The target, a nuclear transport factor 2 family protein from Actinomycetes: MSTPATVLTPSTESASEALRSLYTALAAGDVAGVTARLHPDVVVVEPHELPYGGIHQGRDAFLHNVLGVMMSHAAVTLETFELYEGADGATGVLHGTLTAHTSGEQLPLHMVEVHRITDGRSTRMEIYLENPAALAAFYRRNPAPASA

The starting design, a 94-residue minibinder: SKKITEKELKKLLKKLKKLRKKIKKKFKGKVSEEQMKKIDEIFDAIKKAAKEEGLTKMTKEEVIDLFFSIALDAGGLNIDLFYSIFAGFKDALR

Predicted complex (target, then binder):
């Protein structure tokens, strides 16, 4: 709960508050807000089952190859998130819904994101899904309309 | 991989003019006037880059990456708008 005394900033922005800002921006569809909370060299780890599974190096790679692929398949509605402060970052527990662009099919999205946060920006993001197989199958049933 | 040809560049520029109109029509009334201005700024910057960067010295992937960077550097775009433009860039290079 306390700011380290040796940092000499009385700032109340915790890692959880930085992550809240990121999720609030994402929920609002605010790309600038999302990019402001990601370190340029952020490492993103996605479940291997997904078309964008594995390790992505850098903010541009995340925006292009993770968010870009997700958004090509479906609209994302972030419904709730809960934040848990950690020693070197924060964890978000998220509930949302994907809506496929072409079919309108909806899939509940339940996930955990473990973030390392330095100076108000995420430097590492590890994504864990409640049901990665269901999401992978959802993408296969609902290919991106512009790419086809 | 293969560099973009002069024919492909000419086709791309025609498709970008159509894409600009399509995006503006799709988002009119759905995003702020500031966002609508950013669409124009992005497409103007892309046209300028197409004339200055020597796109025929680049692969399609490199051109996509350049256009993505231009859109991202404009800043302040709505995420749906941003990714609609990006999808359009990919289609224009097909």
């Amino acid at each position: 709960m306390s700011t380290p005394a040796t940092v000499l900033t009385p700032s109340t922005e915790s890692a959880s508050e930085a992550l809240r800002s990121l999720y609030t921006a994402l929920a609002a569809g605010d790309v600038a807000g999302v990019t402001a909370r990601l370190h340029p060299d952020v490492v993103v780890v996605e479940p291997h089952e997904l078309p964008y599974g594995g390790i992505h190096q850098g903010r541009d790679a995340f925006l292009h190859n993770v968010l870009g692929v997700m958004m090509s398949h479906a609209a994302v509605t972030l419904e709730t998130f809960e934040l848990y402060e950690g020693a070197d970052g924060a964890t978000g527990v998220l509930h949302g819904t994907l809506t496929a662009h072409t079919s309108g099919e909806q899939l509940p999205l339940h996930m955990v994101e473990v973030h390392r946060i330095t100076d108000g920006r995420s430097t590492r993001m590890e994504i864990y899904l409640e049901n990665p197989a269901a999401l992978a199958a959802f993408y296969r049933r609902n290919p991106a309309p512009a790419s086809a | 991989s293969k560099k973009i040809t002069e024919k492909e560049l000419k086709k791309l520029l025609k498709k970008l003019k159509k894409l600009r109109k399509k995006i503006k029509k799709k988002f009119k009334g759905k995003v702020s006037e500031e966002q609508m201005k950013k669409i124009d700024e992005i497409f103007d910057a892309i046209k300028k880059a197409a004339k200055e960067e020597g796109l025929t010295k680049m692969t399609k992937e490199e051109v996509i990456d350049l256009f993505f960077s231009i859109a991202l550097d404009a800043g302040g775009l709505n995420i749906d708008l941003f990714y609609s433009i990006f999808a359009g860039f990919k289609d224009a290079l097909r």

The site is largely helical and spans two stretches of the target, one around Gly29 and Val31, the other from Leu63 to Met71. The binder meets it with Phe68 and Leu72 on helix 3, and Ile79, Phe82, Tyr83 and Phe86 on helix 4. Nothing here is measured; all structures and outcomes are computed.

## Design 1: Leu77Asn + Tyr83Met

The binder's Leu77, in a loop, grazes target Gly29, Asp30 and Val31. Its Tyr83 hydrogen-bonds to the backbone of target Leu63 and rests against Leu67, Gly68 and Met71. This variant is predicted to be a weaker binder than the starting design, which remains the parent sequence. No reliable pose emerges, perhaps because methionine supplies neither tyrosine's ring nor its hydroxyl.

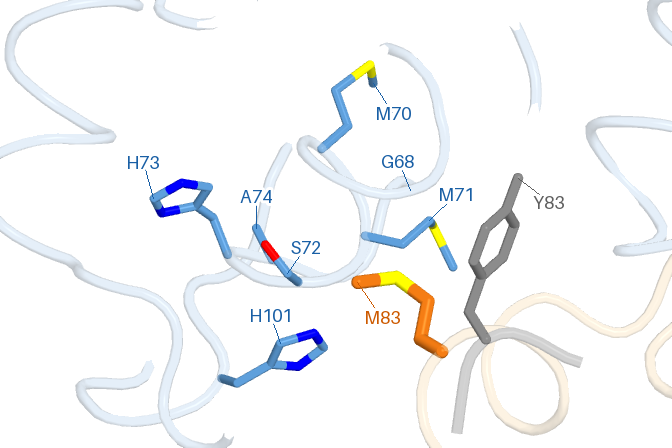
Tyr83Met laid onto the parent's pose, with the old side chain gray, the new one orange, and target residues including Gly68, Met71 and Ser72 blue. Only one of the repeated predictions is pictured each time, with dashes for its possible hydrogen bonds; some don't hold up in repeat predictions, and the text doesn't count them.

## Design 2: Ala87Asn + Asp91Ser

On binder helix 4, Ala87 has no steady partner and Asp91 only brushes target Ala146 and Ser147. With these edits, the binder is predicted to bind more tightly, and this becomes the parent sequence. Asn87 hydrogen-bonds to the backbone of target Gly68 and lies against Ser72, while Ser91 touches and hydrogen-bonds to target Ser147. These neutral polar groups probably extend the interface, though their contributions cannot be separated.

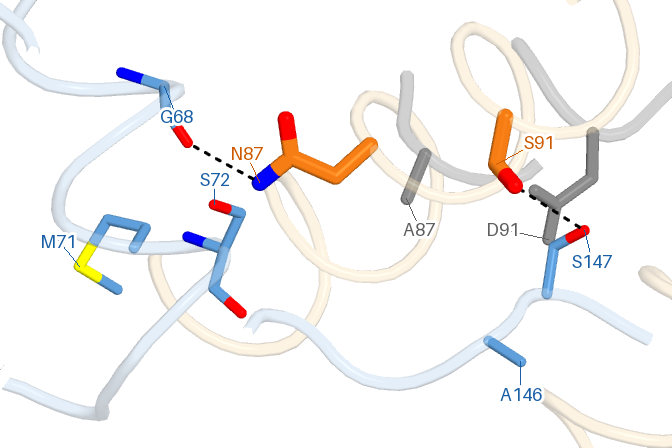
Ala87Asn + Asp91Ser with target Gly68, Met71, Ser72, Ala146 and Ser147.

## Design 3: Ile79Tyr + Ser91Thr

Binder Ile79 sits against target Gly29 and Val31, its backbone hydrogen-bonded to that of Gly29; binder Ser91 bonds to target Ser147. As modeled, the pair appears to impair binding severely. The binder has no dependable placement, and a tyrosine ring may be too bulky where the backbones approach so closely.

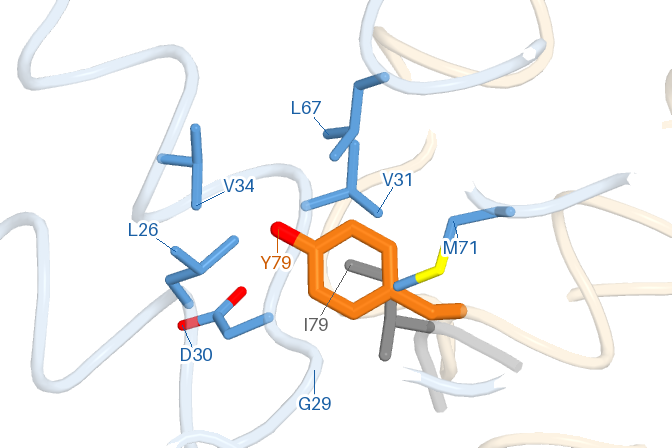
Ile79Tyr among target Leu26, Gly29, Val31 and Met71.

## Design 4: Lys18Asn + Tyr83Ile

Lys18, on binder helix 1, makes no lasting target contact, whereas Tyr83 reaches from target Leu63 to Met71. The variant is a far weaker predicted binder than the parent sequence. It lacks a convincing pose, plausibly because short, branched isoleucine cannot span that surface or hydrogen-bond to it.

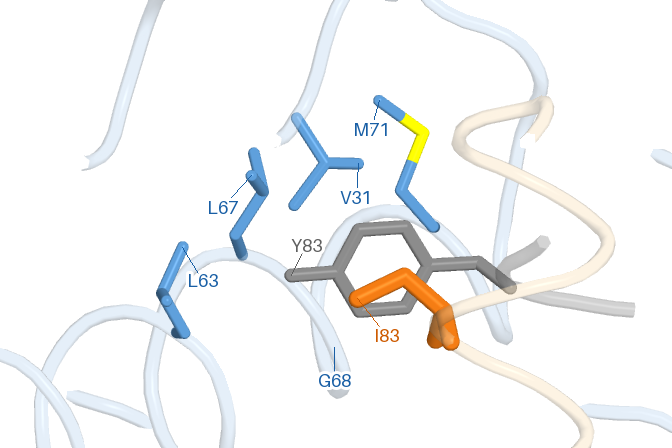
Tyr83Ile with target Leu63, Leu67, Gly68 and Met71.

## Design 5: Arg20Lys + Asn87Phe

Arg20, on binder helix 1, has no regular target partner; binder Asn87 engages target Gly68 and Ser72. Once edited, the binder is expected to bind about as before, so the parent sequence stays. Phe87 lies across target Gly68, Met71 and Ser72, but the hydrogen bond goes, as does binder Ser91's packing against target Ser147. The added nonpolar contact may offset those losses.

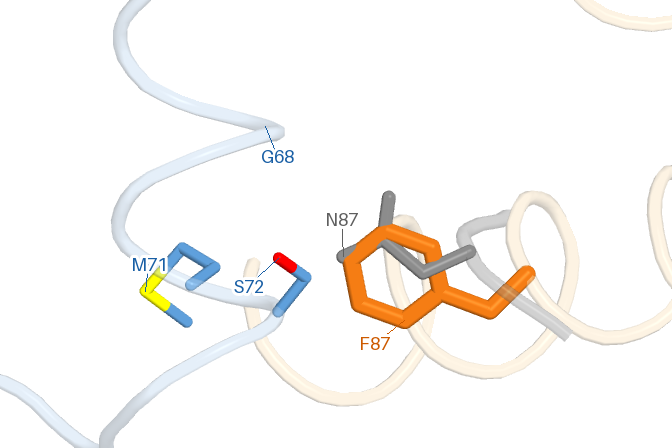
Asn87Phe beside target Gly68, Met71 and Ser72.

## Design 6: Lys22Gly + Asn78Leu

Lys22, on binder helix 1, skims target Ser147 and Ala148, and the binder's loop residue Asn78 skims target Gly29. In the model, these edits appear to impair binding and are dropped. Gly22 loses touch, Leu78 grazes target Ala28 and Gly29, and binder Leu72 picks up target Thr35. These shifts explain little; glycine may destabilize the helix.

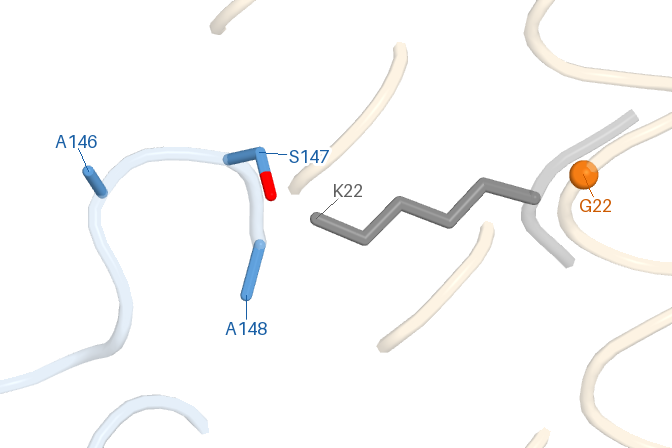
Lys22Gly near target Ala146, Ser147 and Ala148.

## Design 7: Ile79Phe + Ser91Asp

Binder Ile79 leans on target Gly29 and Val31, and binder Ser91 on target Ser147. This variant is predicted to be much weaker than the parent sequence. No trustworthy pose results. A ring at 79 may again crowd the site, though restoring aspartate at 91 could also contribute.

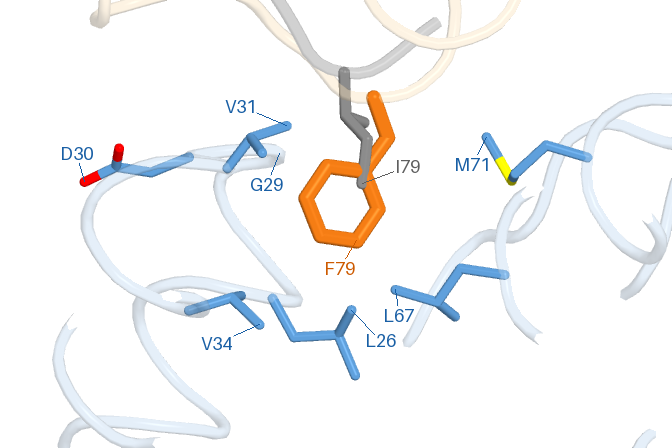
Ile79Phe among target Leu26, Gly29, Val31 and Met71.

## Design 8: Ile79Leu + Tyr83Arg

Binder Ile79 covers target Gly29 and Val31, while binder Tyr83 covers target Leu67, Gly68 and Met71. With both replaced, the binder is predicted to hold far more loosely than the parent sequence. Its position is unresolved. Arginine's charge probably suits this nonpolar patch poorly, so the milder leucine edit cannot be judged.

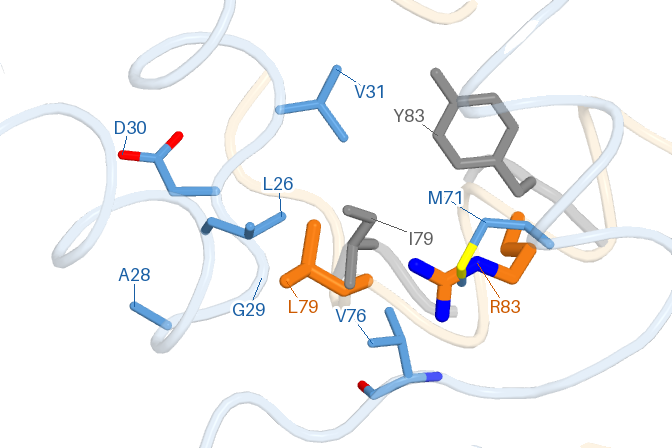
Ile79Leu + Tyr83Arg laid onto the parent's pose, with target Leu26, Gly29, Val31 and Met71.

## Design 9: Phe82Thr + Tyr83Thr

Binder Phe82 rests on target Val31, and its neighbor Tyr83 bonds to target Leu63. Modeled together, the edits appear to impair binding greatly and are discarded. The complex has no well-defined arrangement; small threonines likely leave bare the hydrophobic surface that the rings cover.

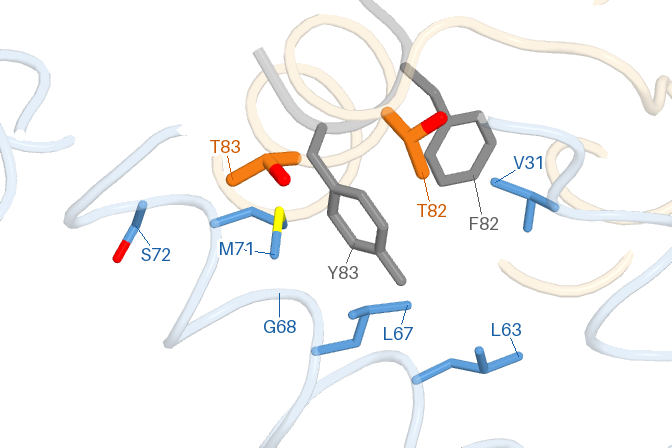
Phe82Thr + Tyr83Thr with target Val31, Leu63, Leu67 and Met71.

## Design 10: Tyr83Met + Ala92Ser

On binder helix 4, Tyr83 lies against target Leu67, Gly68 and Met71, and Ala92 just reaches target Ser147. The variant is a much weaker predicted binder than the parent sequence, with no reliable pose. Tyr83Met has now fared badly with different companion edits, suggesting that hydrophobicity alone cannot replace this tyrosine.

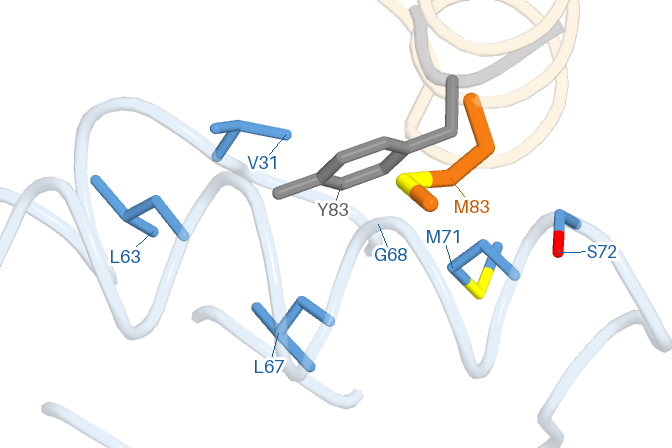
Tyr83Met laid onto the parent's pose, with target Leu63, Leu67, Gly68 and Met71.

## Design 11: Lys22Leu + Asp65Gln

Binder Lys22 brushes target Ser147 and Ala148; Asp65, on binder helix 3, hydrogen-bonds to target His64. After these edits, predicted binding is about as before, and neither is kept. Leu22 has no steady contact, Gln65 only grazes His64, and binder Ser91 stops packing against Ser147. The Asp65 hydrogen bond may be worth little, or removing the charge may compensate.

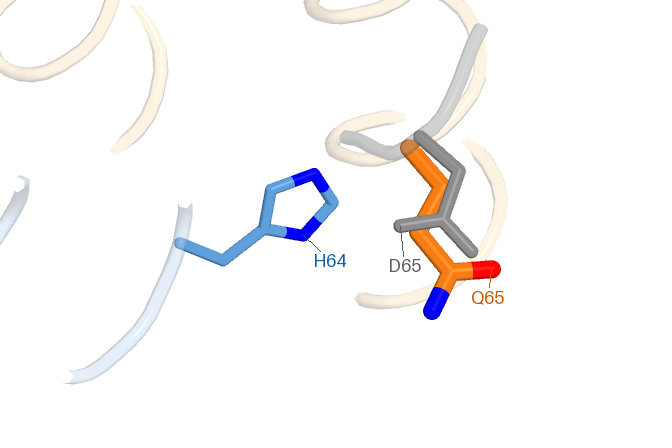
Asp65Gln beside target His64.

## Design 12: Leu72Phe + Asn87Asp

In the current parent sequence, Leu72 sits on target Val31 and Ala32, and Asn87 bonds to the backbone of target Gly68. The modeled edits appear to impair binding sharply and are not retained. The pose is uncertain, but aspartate cannot donate a hydrogen bond to a backbone carbonyl, so the fault need not lie with Phe72.

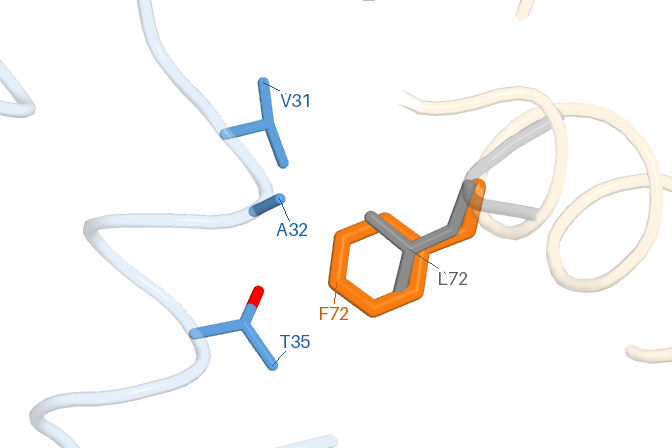
Leu72Phe laid onto the parent's pose, with target Val31, Ala32 and Thr35.

## Design 13: Ala71Gln + Ile79Met

Ala71, on binder helix 3, has no consistent target contact; binder Ile79 meets target Gly29 and Val31. This variant is predicted to be a stronger binder and becomes the parent sequence. Gln71 still finds no partner. Met79 keeps isoleucine's contacts, including the backbone hydrogen bond, and also reaches target Leu26 and Met71. It is the likelier contributor, its flexible chain perhaps fitting where rings cannot.

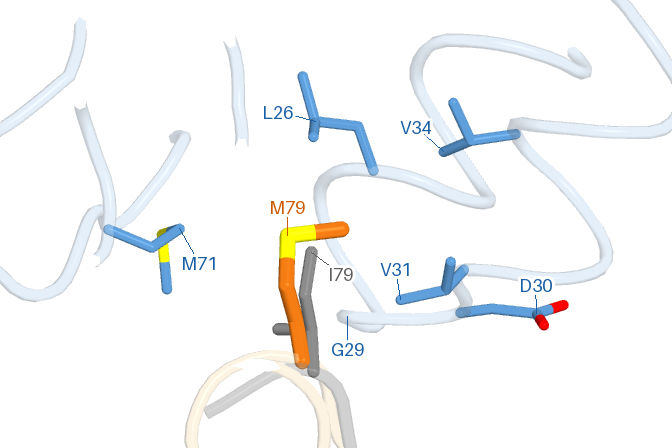
Ile79Met among target Leu26, Gly29, Val31 and Met71.

## Design 14: Phe68Tyr + Phe86Gln

Binder Phe68 presses on target Leu63 and His64, and binder Phe86 on the same histidine. With these edits, the binder is predicted to bind far more loosely than the parent sequence. It cannot be placed with confidence. Both edits add polarity, so this patch may prefer nonpolar rings.

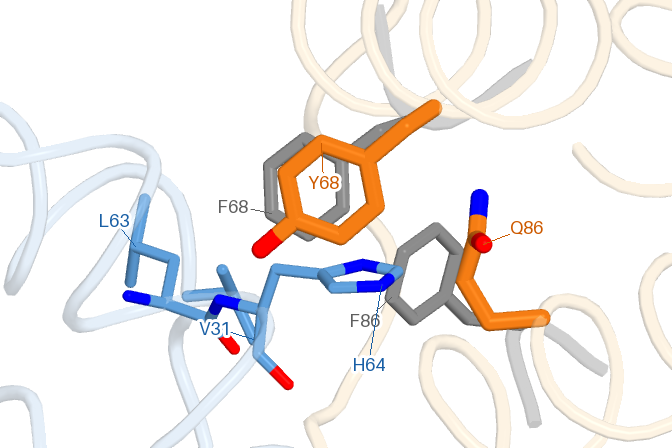
Phe68Tyr + Phe86Gln with target Val31, Leu63 and His64.

## Design 15: Asp65His + Leu72Tyr

Binder Asp65 now lies near the like-charged target Asp60, and binder Leu72 touches target Val31, Ala32 and Thr35. As modeled, the pair appears to enhance binding and is carried forward. His65 settles against target Asp60 and His64, while Tyr72 keeps leucine's partners. Elsewhere, binder Asn87 regains contact with target Ser72, and binder Met79 loses target Met71. Trading repulsion for packing at 65 probably helps, as may the broader side chain at 72.

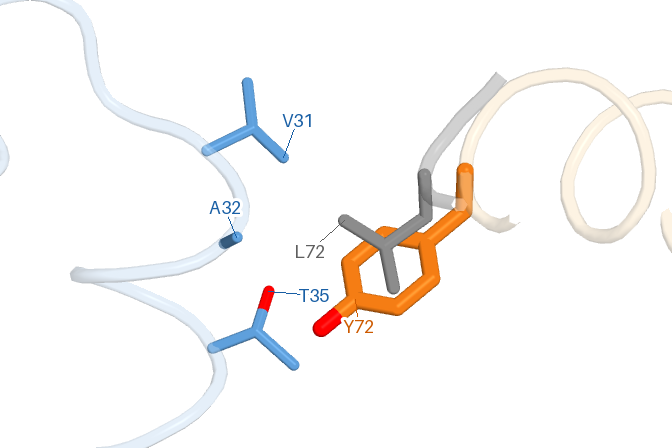
Leu72Tyr against target Val31, Ala32 and Thr35.

## What this target wants

Design 15 is the best overall, with far better predicted binding than the start. It carries Asp65His + Ala71Gln + Leu72Tyr + Ile79Met + Ala87Asn + Asp91Ser.

Its sequence: SKKITEKELKKLLKKLKKLRKKIKKKFKGKVSEEQMKKIDEIFDAIKKAAKEEGLTKMTKEEVIHLFFSIQYDAGGLNMDLFYSIFNGFKSALR

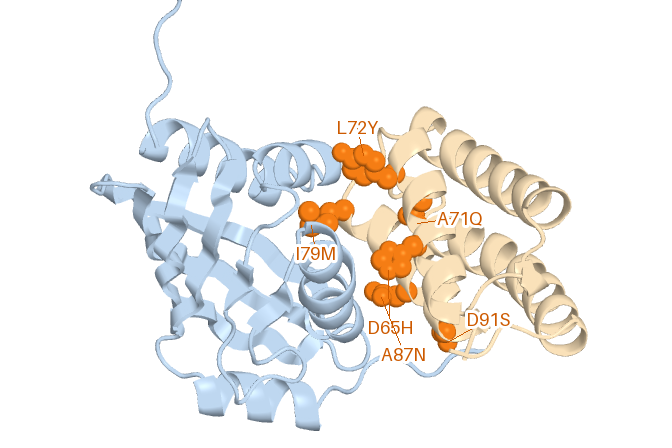
The final complex, with the target pale blue, the binder pale orange, and side chains that differ from the start as orange spheres.

The predictions favor an aromatic core on the binder: Tyr83 bonded to the backbone of target Leu63, Phe82 on target Val31, and Phe68 and Phe86 around target His64. Beside it, they favor flexible, hydrophobic methionine at 79, reaching target Leu26, and accommodate tyrosine at 72, over target Val31, Ala32 and Thr35.

At the rim they favor largely neutral polar side chains: His65 against target Asp60 and His64, Asn87 bonded to target Gly68 (phenylalanine does about as well), and Ser91 bonded to target Ser147. In the final model, the binder's unchanged Lys22 also rests on target Ala148, and its Lys90 bonds to the backbone of target His64.

They argue against replacing Tyr83, making the core phenylalanines polar, or placing rings at 79, glycine at 22, or aspartate at 65, 87 or 91. Because every edit comes paired with another, each preference for a single position remains an inference.